# Mutating a nanobody against an SMI1/KNR4 family protein

The starting design was a nanobody (VHH) modelled against an SMI1/KNR4 family protein from Lachnospiraceae. All structures and outcomes here were computed, so "binding" means the predicted quality of an interface, untested by experiment.

Target sequence: MENICWKYVSPLKEKSAVDVLEIKYHYPLPDDLKKCILEYNAGVPSPCLFDFGENKNKVFGGLLSYNIDDLDNIYDFVALFENQDKSGLSMLPFGIDPAGNFICLKNEKIVFYDHETERAILICDTFTQFLEMLHD

Starting nanobody: QVQLQESGGGLVQPGGSLRLSCAASGDLSSFRFEGWYRQSPGKQRELVATINRRGIEYHVYSVKGRFTISRENAKNAWYLQMNSLKPEDTGVYYCHALSRTFRNSWGQGTQVTVSS

Predicted starting complex, target first:
Amino acid sequence: MENICWKYVSPLKEKSAVDVLEIKYHYPLPDDLKKCILEYNAGVPSPCLFDFGENKNKVFGGLLSYNIDDLDNIYDFVALFENQDKSGLSMLPFGIDPAGNFICLKNEKIVFYDHETERAILICDTFTQFLEMLHD
Amino acid sequence: QVQLQESGGGLVQPGGSLRLSCAASGDLSSFRFEGWYRQSPGKQRELVATINRRGIEYHVYSVKGRFTISRENAKNAWYLQMNSLKPEDTGVYYCHALSRTFRNSWGQGTQVTVSS
């Protein structure tokens, strides 16, 4: 947290936007992620690289924006994760990498979603832990 | 299907410079990321540098300050300026693009060899 510099922040135009999405999909965010989005919407962290298992130098490209007019906003992606029966979301994306993979919240944990294989791989337990993994 | 073509690789002495170019058959506005990866013998392909639609650049630490990514939308091209080259930069360099529909496109690769 203290070693993270957030750049390119696009302040929320509607402060309720996170609450609205939580209610729409019945998907409450953990406090640490939610506070970060409210303060640093669309922000890009420095450092921004992370490793997990044998995967090295993966890019956390920044927080998806809750402003609908921003590039890489969450509204473009969240439908990809709706259950077929529309009972809710299988996971909540909050970041994207350069290869089209997503960094997501799943069962309150942080996962890497490989778009091509459709597999979710555990990164760590909390958003705070995820930020602590970031390196140059 | 978008096709990517690299150019500009070659043999160079340590401390030297090269500029790699990638030309795309399609409009760059259709991409979410454009970038460069490299693969050394016996290793996995790794990110070198990439740029997103907002113009935000990402570099791995080992090339930060030495390599610069840039793009020219009018030419449907992006570039990697490589300065202060080291023997460990030797490898095959691939240009890469991620489309708005999450398709990954790769060039054929260009050899960069840094050796005296």

Numbering runs sequentially along each chain and follows no antibody scheme.

All three CDR loops met the target. In CDR1, R32 formed a salt bridge with target D72 and lay against target F77. Binder F33, T50, L98 and N104 gathered around the target's D97–G100 segment. In CDR2, R53 and R54 touched target L71, I56 rested on target Y8 and V44, and R54 and Y58 made hydrogen bonds to the target backbone.

In CDR3, binder F102 contacted target F77, L80, G100, H115 and the target's own F102. Framework residues V60 and Y61 met target N57 and D136, respectively. Each candidate was made from the best design so far, the incumbent, and compared with it.

## R53L

R53L in CDR2 sent computed binding up, and this candidate became the incumbent. Leucine lay against target L71 as arginine had, while binder F102 lost its packing against target H115. A nonpolar neighbour may suit L71, but no new contact accounted for the gain.

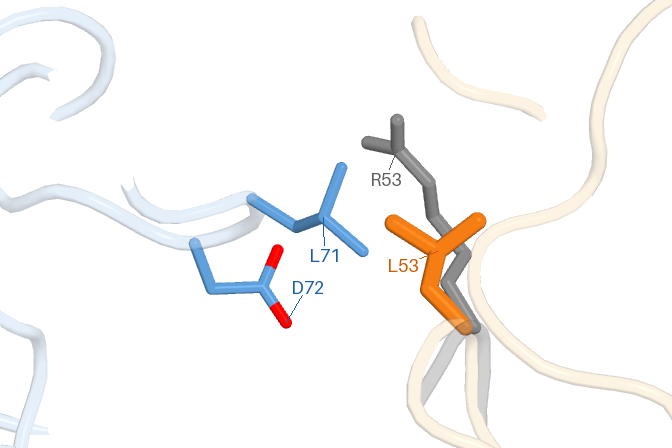
R53L is shown with the old side chain in gray, the new one in orange, and target L71 and D72 in blue. Dashes in these pictures mark polar contacts in a single prediction; the text follows the consensus of the predictions, so the two can differ.

## L53R/F102L

With L53R/F102L, computed binding went up again, giving a new incumbent. The restored R53 still touched target L71. Only F102L now differed from the start, so it earned the credit for the net gain.

The binder's phenylalanine had contacted target F77, L80, I96 and F102, with a backbone hydrogen bond to H115. Leucine settled against target F102 and H115, and binder R32 gained a salt bridge to target D76. The smaller hydrophobic side chain may have let the loops seat better.

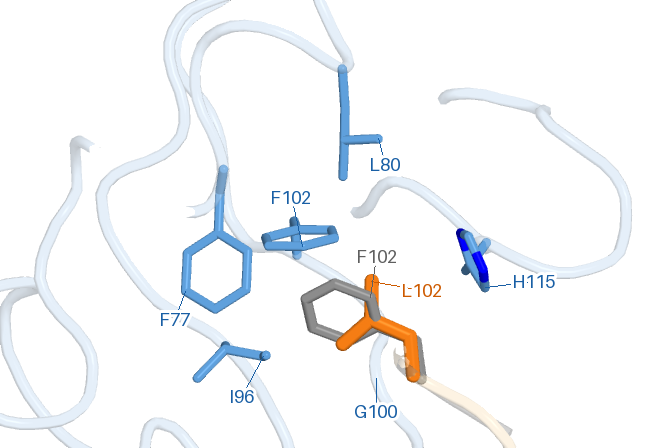
F102L is shown among target F77, L80, I96, F102 and H115.

## R100L

Computed binding went down with R100L in CDR3, and the incumbent stayed. Neither side chain had a lasting contact with the target, so the contacts did not explain the loss. Positive charge might help at a distance near this acidic surface.

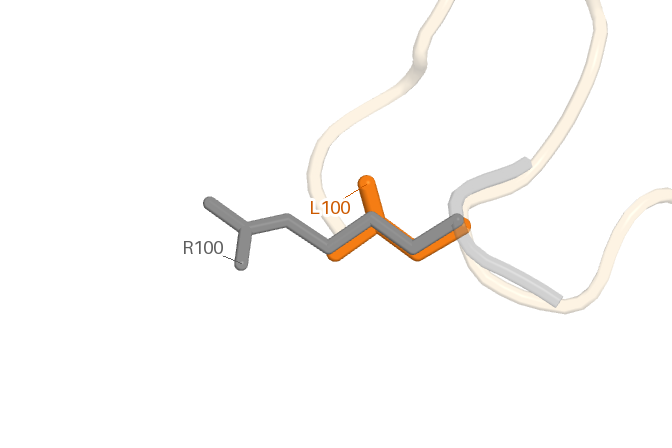
R100L is shown with no target residue near enough to draw.

## R32Y/F33M

The CDR1 pair R32Y/F33M drove computed binding far down. Y32 lay against target D72, F77 and I96 but could not replace arginine's salt bridges to D72 and D76. M33 kept target P98 and lost D97. Binder R54 picked up a bridge to D72, while binder Y58 lost its hydrogen bond to target G61. The missing charge was a plausible cause, though neither mutation was tested alone.

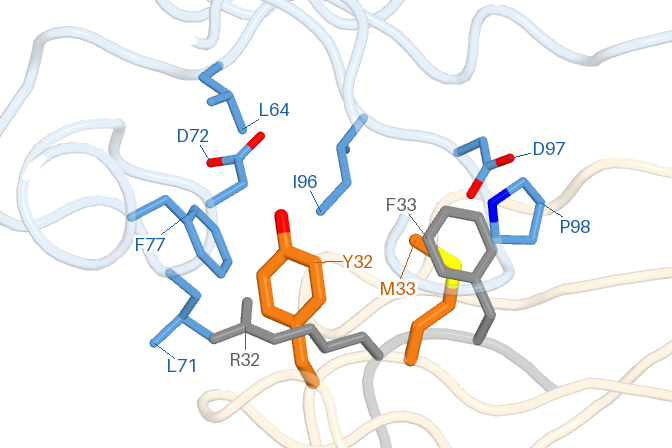
R32Y/F33M is shown beside target D72, F77, I96, D97 and P98.

## R54L/L98V

Computed binding fell steeply for R54L/L98V, and the candidate could not be placed reliably on the target. In the incumbent, R54 hydrogen-bonded to the backbone of target Y8 and A42, and L98 covered target P98, A99 and G100. A leucine side chain cannot donate hydrogen bonds, and valine has less reach than leucine, so either change could have been responsible.

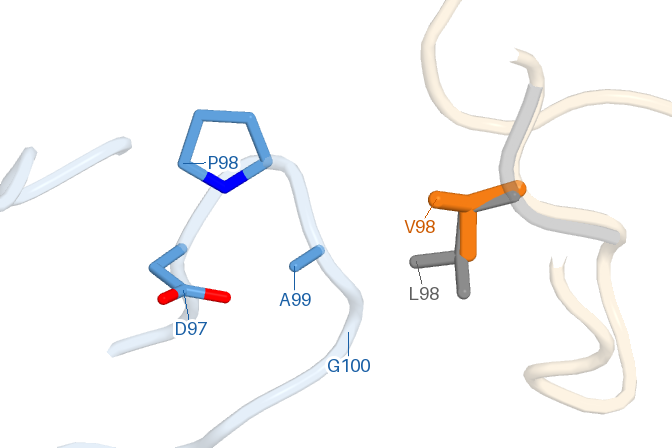
L98V is shown next to target D97, P98, A99 and G100.

## I56L

I56L in CDR2 brought computed binding far down. Isoleucine had rested on target Y8 and V44, whereas the leucine candidate had no dependable modelled position. The two side chains differ only in where they branch, which suggests that this patch selected for shape as well as hydrophobicity.

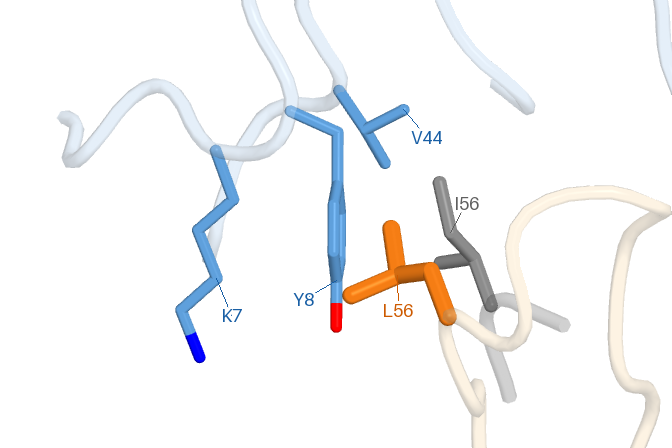
I56L is shown near target K7, Y8 and V44.

## R54L/N104W

For R54L/N104W, computed binding went down sharply, leaving no trustworthy arrangement to inspect. The pair removed two side chains from positions that bonded to the target backbone: R54 to Y8 and A42, and N104 to A99. Lost hydrogen bonds or tryptophan's bulk could have caused the drop.

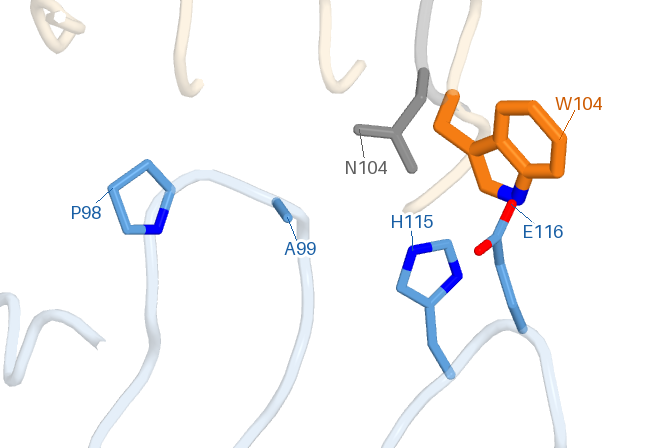
N104W is shown with target P98, A99, H115 and E116.

## Y58L

Y58L in CDR2 lowered computed binding. Tyrosine had spread across target V44, C48, V59 and G61 and hydrogen-bonded to the G61 backbone. Leucine only grazed the last three, probably because it lacked both the broad ring and the hydroxyl.

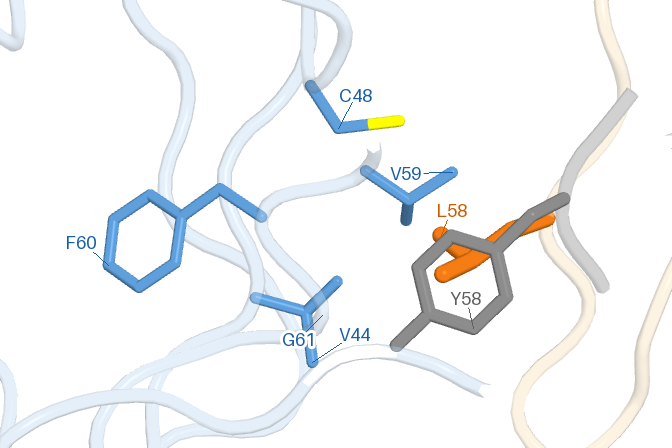
Y58L is shown against target V44, C48, V59, F60 and G61.

## H96V

After H96V in CDR3, computed binding went far down and the binder's placement became uncertain. Histidine had only brushed target P98, too little contact to explain so large a loss. It may have supported the shape of the neighbouring binder loops.

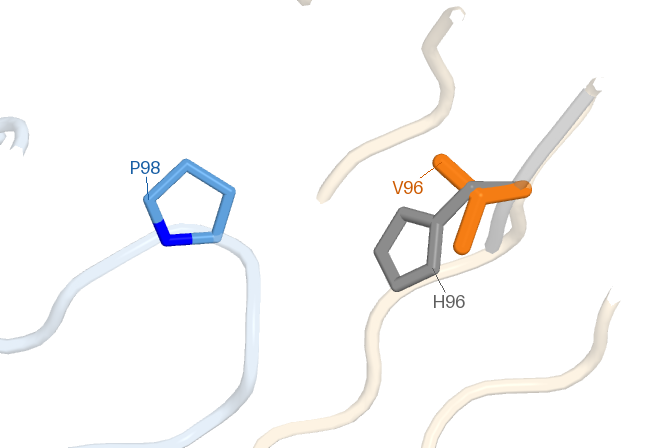
H96V is shown near target P98, with the variant laid onto the earlier design's pose.

## R32Y/Y58F

Combining R32Y/Y58F pushed computed binding far down. Y32 again traded two salt bridges for packing against target D72, F77 and I96. F58 kept target C48 and V59 but lost V44 and G61, including the backbone hydrogen bond. A new bridge from binder R54 to target D72 evidently did not compensate, though each mutation's share of the loss remained unknown.

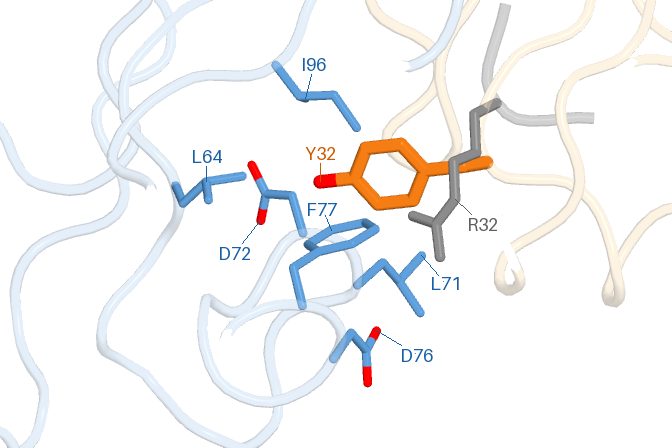
R32Y is shown among target L71, D72, D76, F77 and I96.

## H96W

H96W left computed binding about level, so the incumbent kept histidine. Tryptophan leaned on target A99, and the binder shifted. Binder F33 gained target I96 and G100 but lost D97, T50 gained a hydrogen bond to the target P98 backbone, and R32 lost target D72 and F77. These changes may have cancelled out. Taken with H96V, the result suggested that position 96 needed a ring or sufficient bulk.

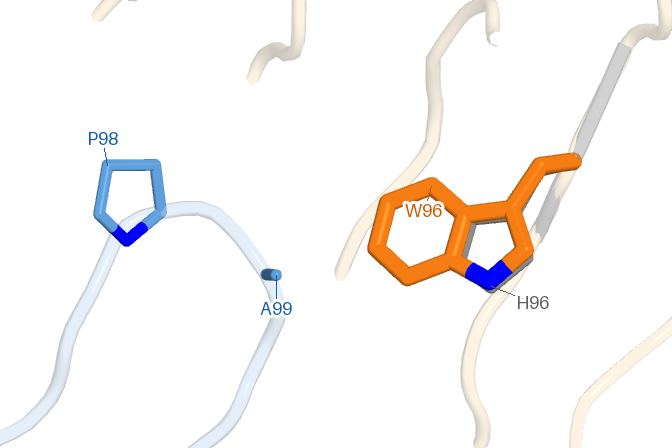
H96W is shown by target P98 and A99, with the old binder laid onto the new pose.

## F33W

Computed binding went down when F33W enlarged this CDR1 ring. The side chain kept target P98 but exchanged D97 for G61. Binder L102 gained target F77, while R54 and N104 lost their packing against target L71 and A99, respectively. The larger ring may have disturbed its neighbours' fit.

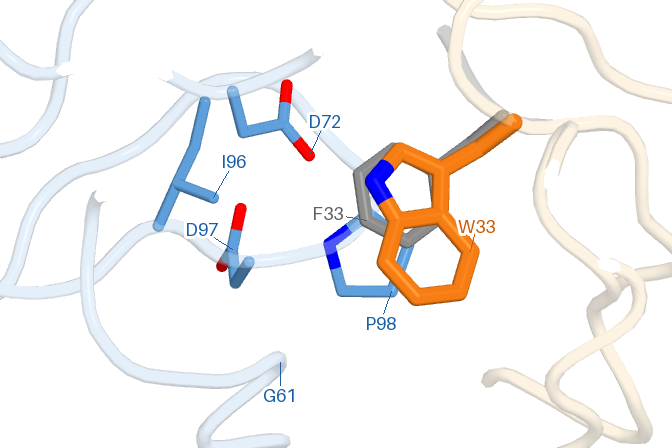
F33W is shown with target G61, D72, I96, D97 and P98.

## R32K/R54M

R32K/R54M produced a large drop in computed binding. Lysine preserved the contacts with target D72 and F77 but not the bridge to D76. Methionine lost the hydrogen bonds to target Y8 and A42 and scarcely reached L71. Arginine's ability to bond with several partners at once may have mattered at either site or both.

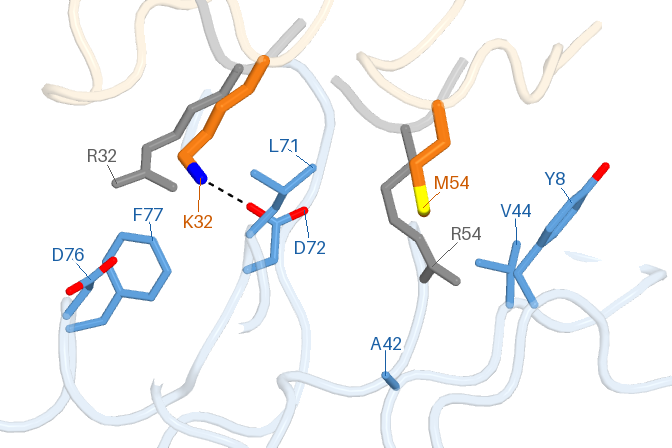
R32K/R54M is shown with target Y8, A42, L71, D72, D76 and F77.

## F33N

With F33N, computed binding went down. Asparagine touched target P98 but no longer D97. Binder R32 lost its bridge to target D76 and L98 lost target P98, although L102 gained target F77. Since both a larger ring and a small polar group fared worse, phenylalanine seemed well sized for this spot.

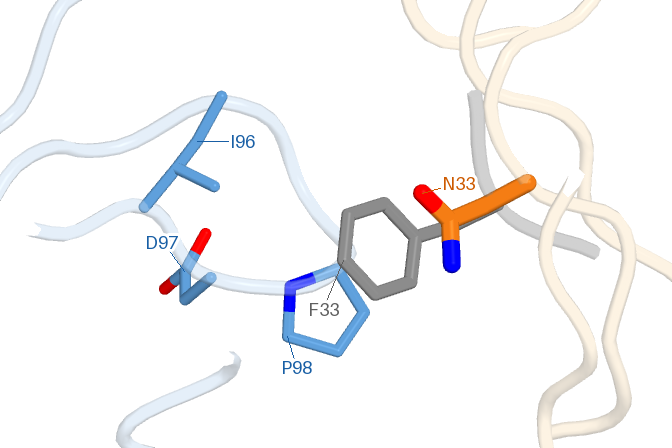
F33N is shown beside target I96, D97 and P98.

## E34L

E34L in CDR1 moved computed binding up, and the mutation joined F102L in the new incumbent. Neither glutamate nor leucine made persistent contact with the target. Elsewhere, binder R53 gained a salt bridge to target D72, and L98 slipped off target P98. Removing a negative charge may have eased the approach to an acidic surface or freed a nearby arginine.

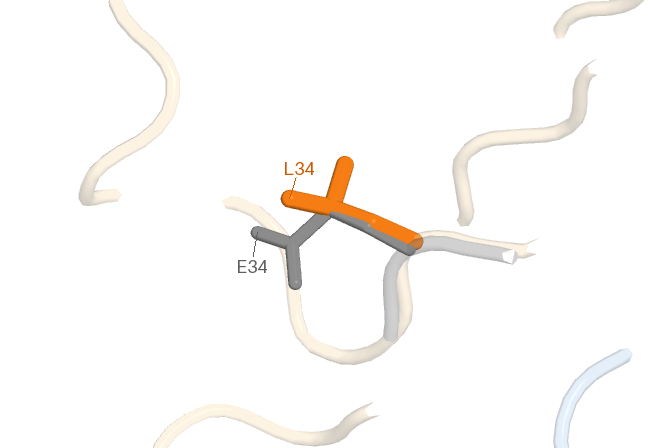
E34L is shown with no target residue close enough to appear.

## T50I

Computed binding went far down with T50I in CDR2. Threonine had sat against target P98, and the isoleucine candidate yielded no reliable complex. The site may have been too tight for a larger side chain, or it may have needed the hydroxyl.

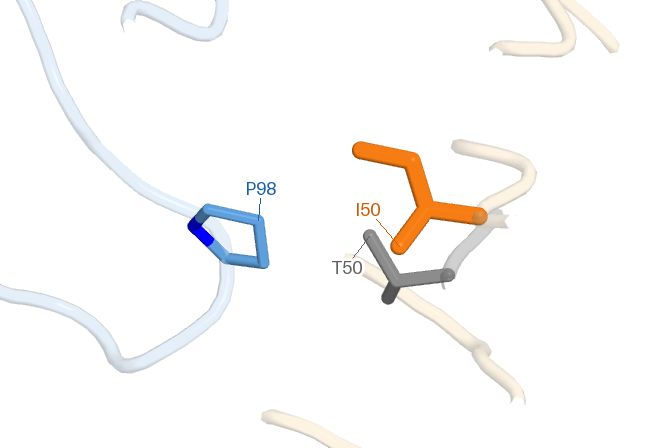
T50I is shown next to target P98.

## R54Y/L98V

R54Y/L98V also took computed binding steeply down, with no credible placement on the target. In the incumbent, R54 bonded to the target A42 backbone and touched L71, while L98 covered target A99 and G100. Tyrosine may have been a poor substitute for the flexible, charged arginine, or valine may have been too short.

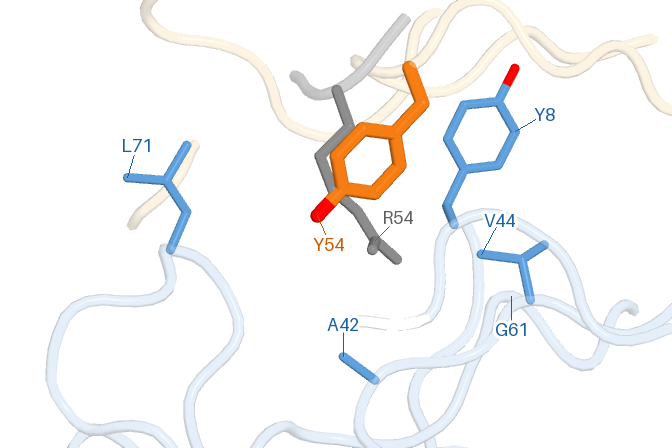
R54Y is shown among target Y8, A42, V44, G61 and L71.

## The best design and what the target favored

The best design was E34L/F102L, whose computed binding stood far above that of the start. In its confidently predicted interface, binder L102 lay against target F77 and F102 and made a backbone hydrogen bond to target H115.

Final nanobody: QVQLQESGGGLVQPGGSLRLSCAASGDLSSFRFLGWYRQSPGKQRELVATINRRGIEYHVYSVKGRFTISRENAKNAWYLQMNSLKPEDTGVYYCHALSRTLRNSWGQGTQVTVSS

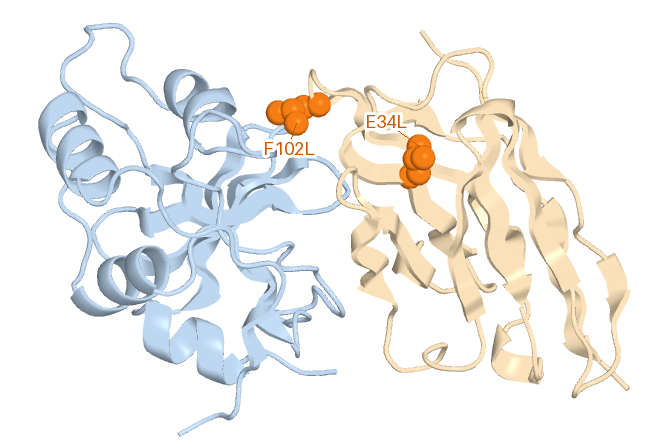
The final complex is shown with the target in pale blue, the binder in pale orange, and the E34L and F102L side chains as orange spheres.

The predictions favored positive charge facing target D72 and D76, supplied by binder R32 and R53, although leucine also served at 53. Away from direct contact, they preferred leucine to glutamate at binder position 34 and arginine to leucine at 100.

They also favored closely fitted binder side chains: F33 and T50 against target P98, I56 against target Y8 and V44, and L102 against target F77 and F102. Binder Y58, R54 and N104 supplied hydrogen bonds to the target backbone, and L98 covered target A99 and G100. The case for binder R32, R54, L98 and N104 was less direct, because each was changed only in pairs.

The changes to avoid, by these predictions, were removing those salt bridges and hydrogen bonds, resizing binder F33, and putting isoleucine at 50, leucine at 56 or 58, or valine at 96.